Refining an antibody against VacJ

The target is VacJ from Flavobacteriales, and the sequence used here may be just one domain of the protein.

Target sequence: MILHPTINRSVLLVIPKQPFYDWSNTLFPDLEPTTLAEIDEYNSYLLEDELFIDNPKKELKKYWKKIFINELYGQCMDDTTFPHLTWKLFTEWFDFHRSAVISDLTKDPLYTIDYDE

The site combines a lysine-rich helical face, including K62, K65 and K66, with a stretch of helix and loop running from D79 to L85. The binder is an antibody Fv, with residues numbered sequentially along each chain.

Starting heavy and light chains: VH: EVQLQESGPSLVKPSQTLSLTCSVTGDSVTSFHQSWIRKFPGNKLEYMGYISDDGSTYYHPSLKSRISITRDTSKNQHYLQLSSVTTEDTATYYCANGSLSYWGEGTLVTVSA VL: DIVLTQSPATLSVTPGDSVSLSCRASQSVYLDLHWYQQKSHESPRLLIKYVDFSMSGIPSRFSGSGSGTDFTLSINSVETEDFGMYFCQQSYDDVYTFGGGTKLEIK

This is the structural model for those sequences.
Amino acid sequence: MILHPTINRSVLLVIPKQPFYDWSNTLFPDLEPTTLAEIDEYNSYLLEDELFIDNPKKELKKYWKKIFINELYGQCMDDTTFPHLTWKLFTEWFDFHRSAVISDLTKDPLYTIDYDE
Amino acid sequence: EVQLQESGPSLVKPSQTLSLTCSVTGDSVTSFHQSWIRKFPGNKLEYMGYISDDGSTYYHPSLKSRISITRDTSKNQHYLQLSSVTTEDTATYYCANGSLSYWGEGTLVTVSA
Amino acid sequence: DIVLTQSPATLSVTPGDSVSLSCRASQSVYLDLHWYQQKSHESPRLLIKYVDFSMSGIPSRFSGSGSGTDFTLSINSVETEDFGMYFCQQSYDDVYTFGGGTKLEIK
Repeated sequence: MILHPTINRSVLLVIPKQPFYDWSNTLFPDLEPTTLAEIDEYNSYLLEDELFIDNPKKELKKYWKKIFINELYGQCMDDTTFPHLTWKLFTEWFDFHRSAVISDLTKDPLYTIDYDE
Repeated sequence: EVQLQESGPSLVKPSQTLSLTCSVTGDSVTSFHQSWIRKFPGNKLEYMGYISDDGSTYYHPSLKSRISITRDTSKNQHYLQLSSVTTEDTATYYCANGSLSYWGEGTLVTVSA
Repeated sequence: DIVLTQSPATLSVTPGDSVSLSCRASQSVYLDLHWYQQKSHESPRLLIKYVDFSMSGIPSRFSGSGSGTDFTLSINSVETEDFGMYFCQQSYDDVYTFGGGTKLEIK
């Protein structure tokens, strides 16, 4: 029994792997390479709420390109450095964890924030 | 910042091969993933295909028998060849990076007897 | 091929008006929809990737929305430099396709 109402979304936590950092580190060769041990915060993405999945990667196939491009832009705005986006590369560069039951413990409704105007 | 420039003949006769070069310059040329796009009279855009960093290619199915995209990474150049052209291949041809965020100026190629 | 249908074909406006340009896909492309501007005698310019990610240097009056099959490019308070052609493009499958375009012109 859930003590608090849940929202009609799931959360995907995207966890970059060493190949992603290897690519990112080539962009700034004069800087100390980033290692996995130094990273303690990852991006999360809201997905549709689905309690039962017979093919978990089917849901990810809807959004993986936008996720991938967002992760790349987080490292470099110059997209001439970006690889061709393939599913194989995406699954090689990232792990992910999905949480299907999300409780919002706050009172304010969700809204978007524009940071750069 | 990256700059792309198409070059090649502006007039090609039917049944010949259209050959274009894309030259890429800029401060951070680290990817060789490049695309070719053409714009027909009447503002219809067609994605023709790409060559990726590992040299693999993708071609639009309608062009697959006639198109070749190759490159010379030491010159930062990419090449389009389209064989057996007809007047229906008259278009402005663009090269672009793989993300389609940087486009060349385009070159008009007219196929005419 | 995934067909992208843009409407209207031509949109005549006065500078200062706000407008919305429509792009509809023949099947869901999820979020894999992008917007370009092409002014006369210029190359296409990428404005927005993946529905709502504005490229660097694009004025904030441009914004995108939608998902699945229905997408909108909005221009809040059109400026004289905004007149030209606007194209949508999908990258959901390997056969990338473009819409037929909307011409934004001065009334």

Every structure and outcome described here comes from a model's prediction, not from an experiment. Initially, the light chain faces the lysines and the heavy chain covers target D79 to H84. Each variant is compared with the parent, meaning the best design so far. Binder residues are marked heavy or light, and all others belong to the target.

The first variant changes S to W at heavy position 28, which has no steady contact, and L to F at light position 31, which rests against target Y63 and K66. Checked in silico, this looks like a major downgrade. No reliable pose emerges, so contacts cannot explain the result, and the starting design remains the parent.

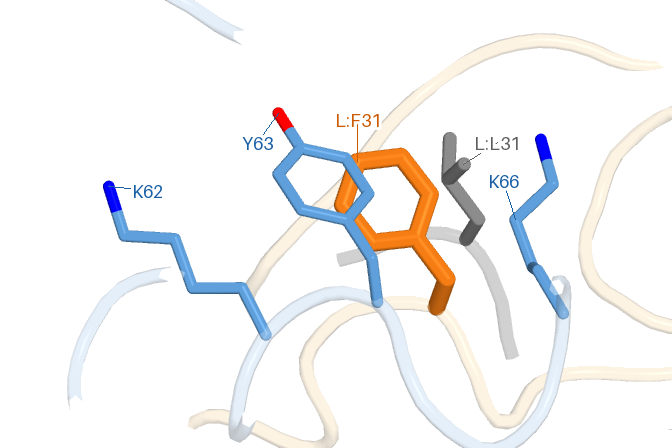
L to F at light position 31 near target K62, Y63 and K66, with the old side chain gray, the new one orange and the target's residues blue. In every panel, a dashed line is a polar contact in that particular model; the text counts only contacts that most of the models share.

Next come H to W at heavy position 33 and S to M at heavy position 99. The histidine touches and hydrogen-bonds to target H84, while the serine lies against D79. In this binder, the pair boosts predicted binding. Heavy W33 spreads across P83, H84 and L85, heavy M99 reaches D79, F82 and L85, and heavy S52 now meets H84. The larger side chains probably bury more of this largely nonpolar loop, though their shares cannot be separated. This variant becomes the parent.

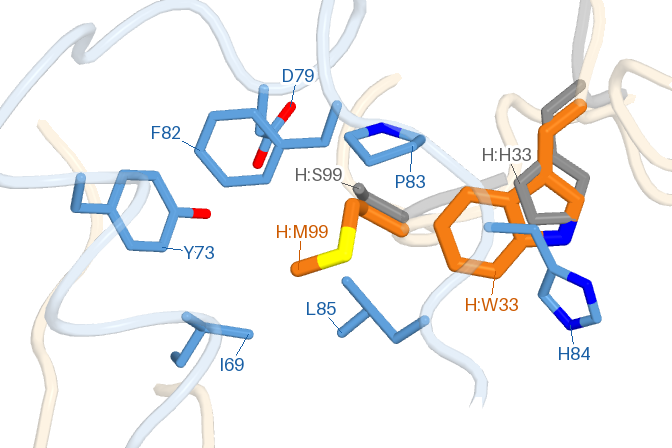
S to M at heavy position 99 and H to W at heavy position 33, with target D79, F82, P83, H84 and L85.

Three heavy substitutions follow: S to T at position 31, W to Y at 33 and Y to T at 102. The old residues meet target T81 and the F82 backbone, P83 to L85, and T80, respectively. With these in place, predicted binding is about the same as the parent's. Heavy Y33 still covers P83 and H84, suggesting that another large aromatic ring can serve. Heavy T31 touches T80, heavy T102 only grazes it, and light D32 gains a salt bridge to K65. The parent stays.

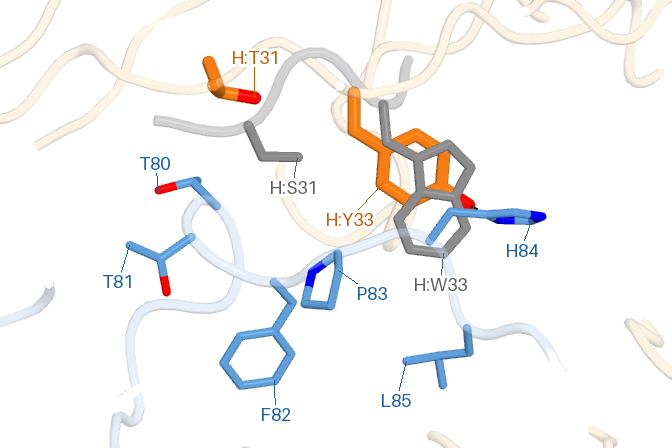
W to Y at heavy position 33 and S to T at heavy position 31, beside target T80 to L85.

Another variant changes F to H at heavy position 32, S to L at heavy 52 and S to R at light 54. Of the old residues, only heavy S52 has a steady contact, with target H84. The combination yields a binder predicted to grip more firmly. Heavy H32 lies along T81, F82 and P83 and hydrogen-bonds to the T81 backbone, something phenylalanine's ring cannot do. Heavy L52 keeps the H84 contact, and light R54 forms salt bridges with D114 and D116. Heavy W33 leaves L85 but takes over from heavy S31 in bonding to the F82 backbone. Any of these may contribute, and all three substitutions pass into the new parent.

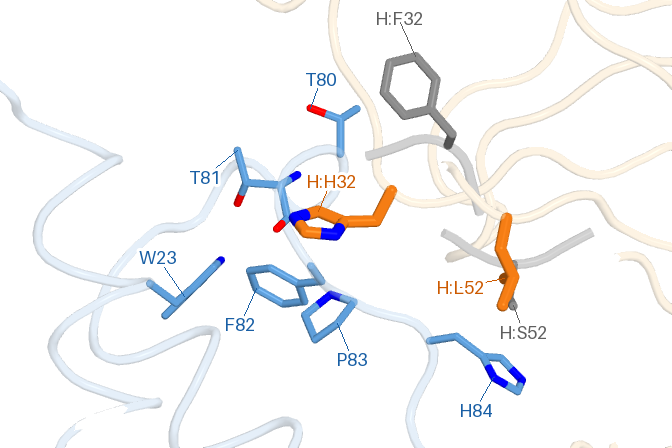
F to H at heavy position 32 and S to L at heavy position 52, beside target T80 to H84.

Now Y goes to V at heavy position 50, Y to D at light 30 and Y to N at light 96. The first tyrosine touches and hydrogen-bonds to target H84, the second meets K62, and the third brushes H84. Predicted binding strength seems level with the parent's. The pose shifts: heavy V50 and light N96 make no steady contact, while light D30 forms a salt bridge with K65, perhaps offsetting the losses. The parent is retained.

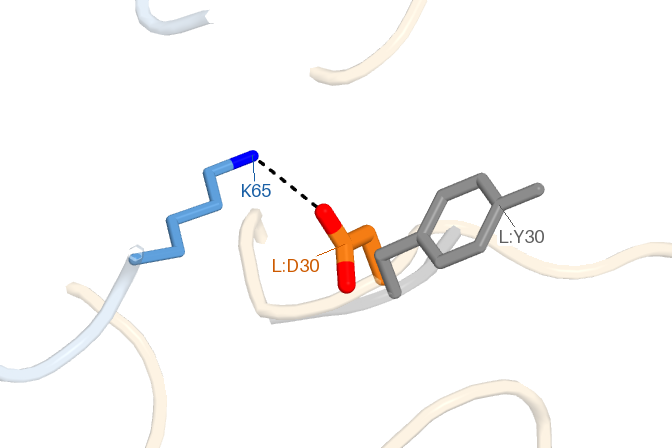
Y to D at light position 30 near target K65, with the old binder laid onto the new pose.

In the light chain, the next variant changes Y to R at position 30, Y to K at 50 and M to F at 55. The old residues contact target K62, the K65, K66 and I69 patch, and Y73, respectively. In silico, this looks like a severe downgrade. With no dependable pose the cause is uncertain, but added positive charge facing the lysines is a plausible one.

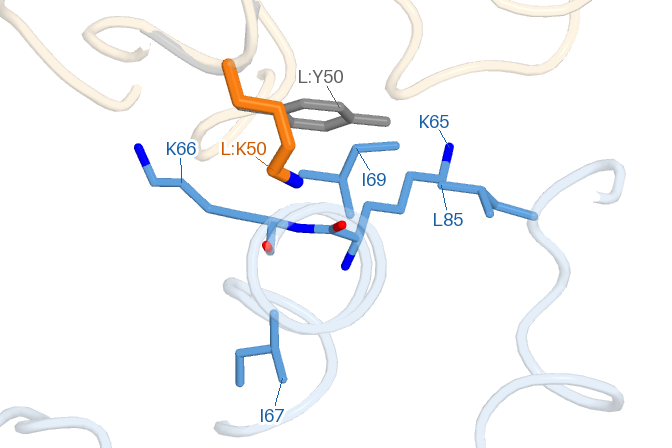
Y to K at light position 50, overlaid on the parent's pose near target K65, K66 and I69.

Consider W to L at heavy position 33, with S to T at light 56 and Y to L at light 96. The tryptophan covers target P83 and H84 and bonds to the F82 backbone, while the light residues skim M77 and H84, respectively. Together, the substitutions reduce predicted binding. Heavy L33 reaches only H84, light L96 has no steady partner, and heavy H32 loses its backbone bond. Leucine may be too small to span the loop.

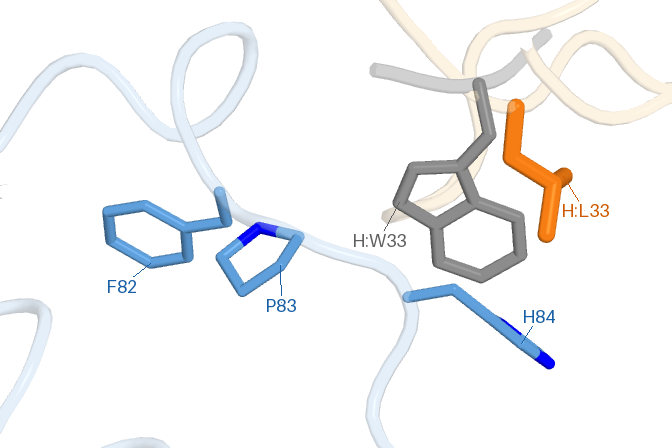
W to L at heavy position 33, with target F82, P83 and H84.

Three heavy positions then return to their starting residues: H to F at 32, W to H at 33 and M to S at 99. In the parent, these cover target T81 to L85, with the methionine also reaching I69 and D79. With the reversions in place, modelled binding is weaker. Heavy F32 has no steady contact, heavy H33 touches only H84, and heavy S99 just hydrogen-bonds to D79. Broad coverage of the loop appears to matter.

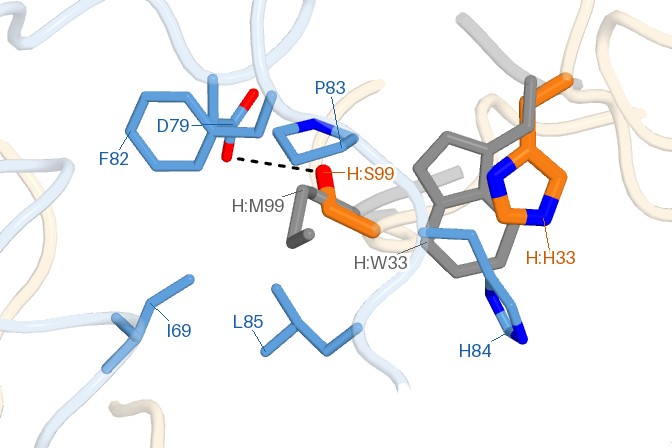
M to S at heavy position 99 and W to H at heavy position 33, with target I69, D79 and F82 to L85.

The next variant combines W to H at heavy position 33 with D to N at light 32 and Y to P at light 96. The old residues meet target F82 to H84, K65 and, faintly, H84. This yields a binder predicted to grip far less firmly. Heavy H33 again touches only H84, heavy H32 lets go of T81 and F82, and light N32 hardly reaches K65. The smaller ring may cost support along the loop, and proline could also distort the light chain's own loop.

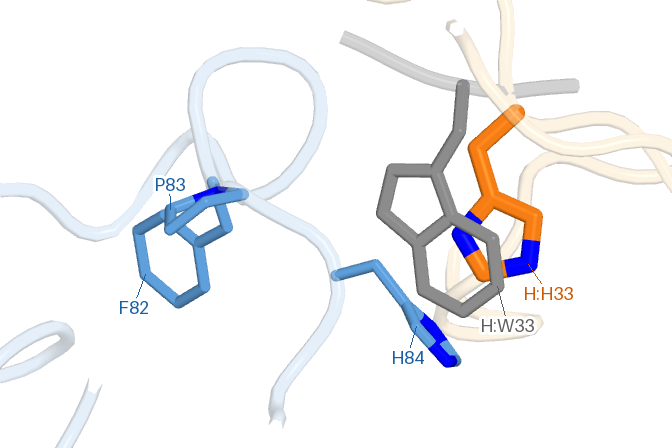
W to H at heavy position 33, with target F82, P83 and H84.

D to N at light position 32, which sits against target K65, is then paired with V to I at light 29, which has no steady contact. Predicted binding strength seems unchanged, so the parent stays. Light N32 only brushes K65, and light D94 gains a hydrogen bond to H84. The asparagine alone is therefore unlikely to explain the previous variant's decline.

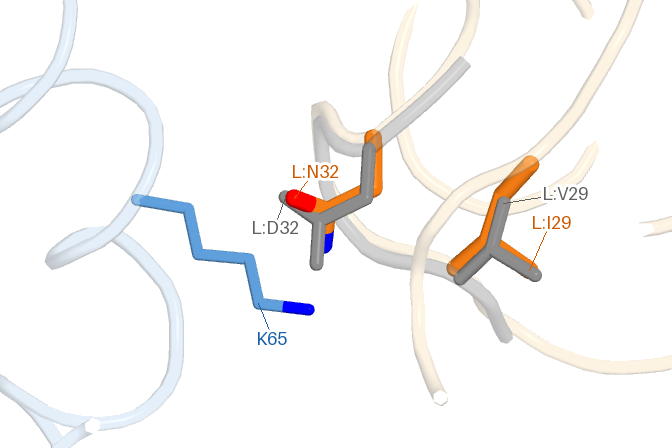
D to N at light position 32 and V to I at light position 29, near target K65.

Next, S goes to A at heavy position 31, L to F at heavy 52 and D to N at light 52. The serine bonds to the target T80 backbone, the leucine touches H84, and the aspartate forms a salt bridge with K66. Computationally, this looks like a downgrade. Heavy F52 adds contact with P83, but heavy A31 loses its bond, light N52 offers K66 only a hydrogen bond, and heavy H32 and W33 lose their backbone bonds. The polar losses probably outweigh the extra packing.

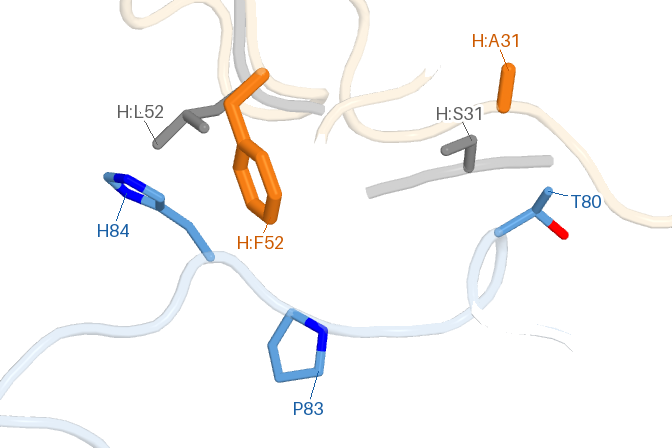
L to F at heavy position 52 and S to A at heavy position 31, with target T80, P83 and H84.

Another light-chain variant changes Y to S at position 50, R to I at 54 and S to P at 56. The tyrosine lies across target K65, K66 and I69, the arginine pairs with D114 and D116, and the serine grazes M77. These substitutions do not appreciably alter predicted binding, and none is kept. Light S50 retains a backbone hydrogen bond with K66, light P56 settles against M77, and light K49 reaches I69. The arginine's salt bridges vanish, so they seem dispensable, at least alongside this new packing.

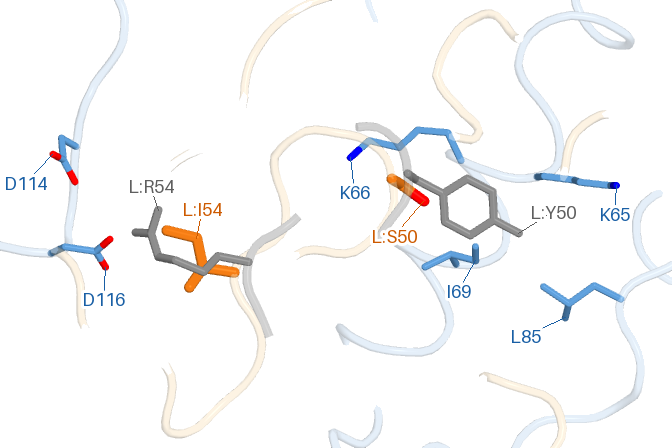
Y to S at light position 50 and R to I at light position 54, with target K65, K66, I69, D114 and D116.

Then come Q to W at heavy position 34, which has no steady contact, and S to D at light 91, which shares a backbone hydrogen bond with target K65. With both in place, computed binding is about the same, and the parent stands. Heavy W34 finds no partner. Light D91 keeps the bond, which plausibly depends little on its side chain, but gains no salt bridge.

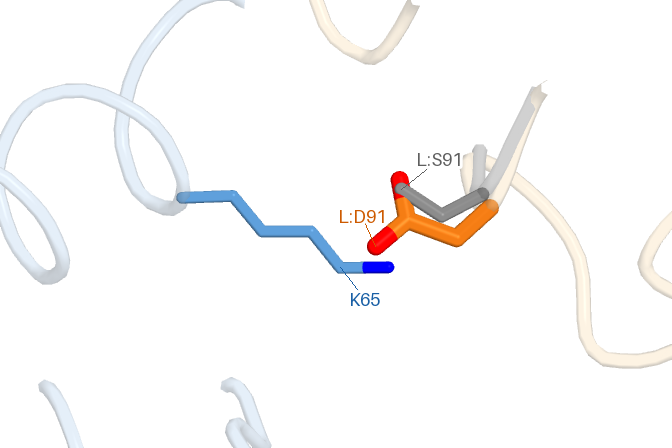
S to D at light position 91, beside target K65.

The following variant changes M to K at heavy position 99, Y to F at light 50 and R to F at light 54. The methionine touches target I69, D79, F82 and L85, the tyrosine K65, K66 and I69, and the arginine D114 and D116. The result is predicted to grip much less firmly. Light F50 keeps the tyrosine's contacts, while light F54 loses the salt bridges. Heavy K99 bonds to the F82 backbone but abandons I69 and L85, and heavy H32 loses T81 and F82. Since the salt bridges were lost earlier without penalty, a charge in the methionine's greasy niche is the likelier cause.

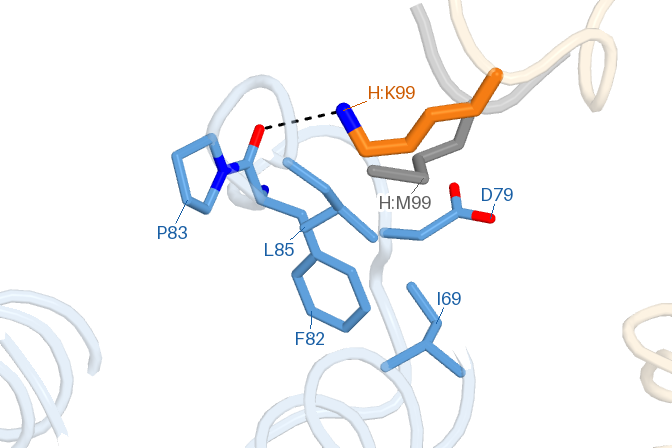
M to K at heavy position 99, with target I69, D79, F82, P83 and L85.

Now S goes to T at heavy position 28, H to Y at heavy 32 and L to Y at light 31. The serine has no steady contact, the histidine lines target T81 to P83, and the leucine meets Y63 and K66. Predicted binding strength seems lower than the parent's. Light Y31 keeps the same partners, and heavy Y32 even adds W23, but the bond to the T81 backbone is gone. That bond may matter more than added bulk, although light F53 and Y92 also lose contacts.

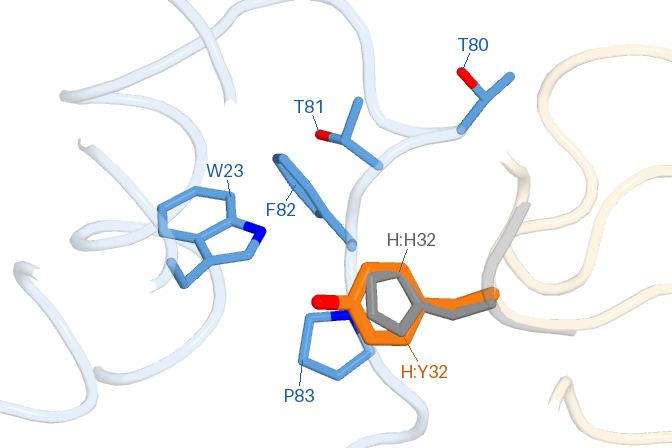
H to Y at heavy position 32, with target W23 and T80 to P83.

T to N at heavy position 30 comes with K to E at light framework position 49. The old residues only graze target T80 and Y73, respectively. Checked in silico, the pair looks like a steep downgrade. No trustworthy pose appears, and such faint original contacts do not explain why.

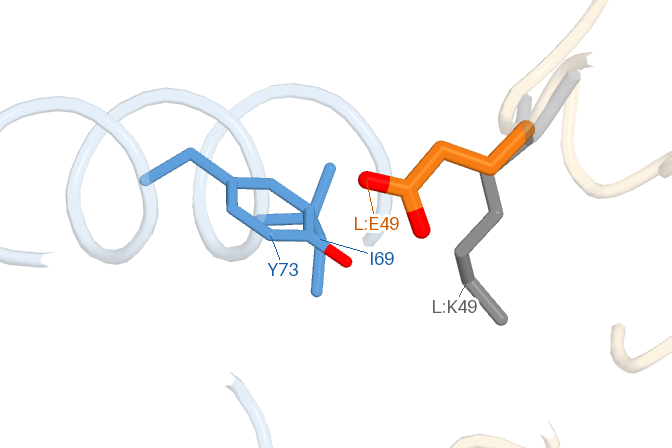
K to E at light position 49, overlaid on the parent's pose near target I69 and Y73.

Another pair changes Y to H at light position 92, which shares a backbone hydrogen bond with target K65, and D to E at light 94, which has no steady contact. In this binder, they leave predicted binding about where it was. Light H92 preserves the bond, light E94 has no partner, light Y30 reaches K61, and light D32 trades packing for a salt bridge with K65. The side chains at both substituted positions seem to contribute little.

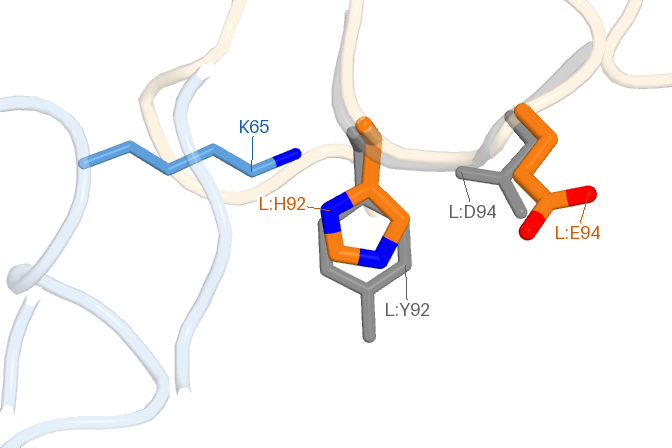
Y to H at light position 92 and D to E at light position 94, near target K65.

The best design overall is the fourth variant, which carries heavy H32, W33, L52 and M99 and light R54. It is predicted to bind far better than the starting design, with moderate confidence in the modelled interface.

Final heavy and light chains: VH: EVQLQESGPSLVKPSQTLSLTCSVTGDSVTSHWQSWIRKFPGNKLEYMGYILDDGSTYYHPSLKSRISITRDTSKNQHYLQLSSVTTEDTATYYCANGMLSYWGEGTLVTVSA VL: DIVLTQSPATLSVTPGDSVSLSCRASQSVYLDLHWYQQKSHESPRLLIKYVDFRMSGIPSRFSGSGSGTDFTLSINSVETEDFGMYFCQQSYDDVYTFGGGTKLEIK

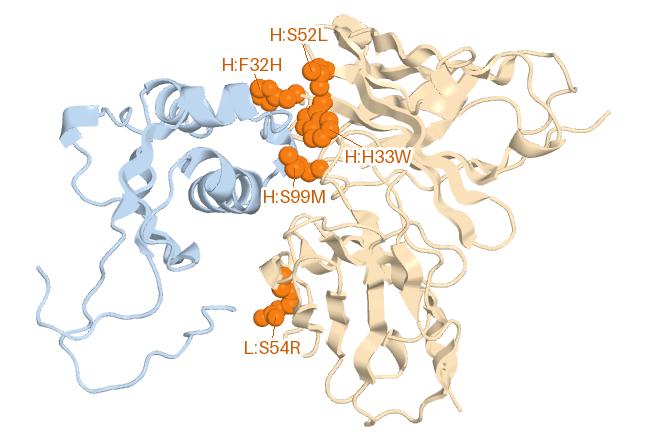
The whole final complex, with the target pale blue, the binder pale orange and side chains that differ from the start as orange spheres.

The predictions favor close coverage of target D79 to L85. That means a histidine at heavy 32 bonding to the T81 backbone, a large aromatic at heavy 33 spanning P83 and H84, and a long, uncharged side chain such as methionine at heavy 99 reaching I69, F82 and L85. Heavy N97 and S101 supply hydrogen bonds to D79. On the helical face, the predictions favor keeping light D52 opposite K66 and the backbone bonds at light 50, 91 and 92, where some side-chain variation is tolerated. Light R54 complements D114 and D116 but appears replaceable.

Since the substitutions come in groups, the cautions are inferences too. The predictions disfavor leucine or histidine at heavy 33, phenylalanine or tyrosine at heavy 32, serine or lysine at heavy 99, and extra positive charge facing the target's lysines.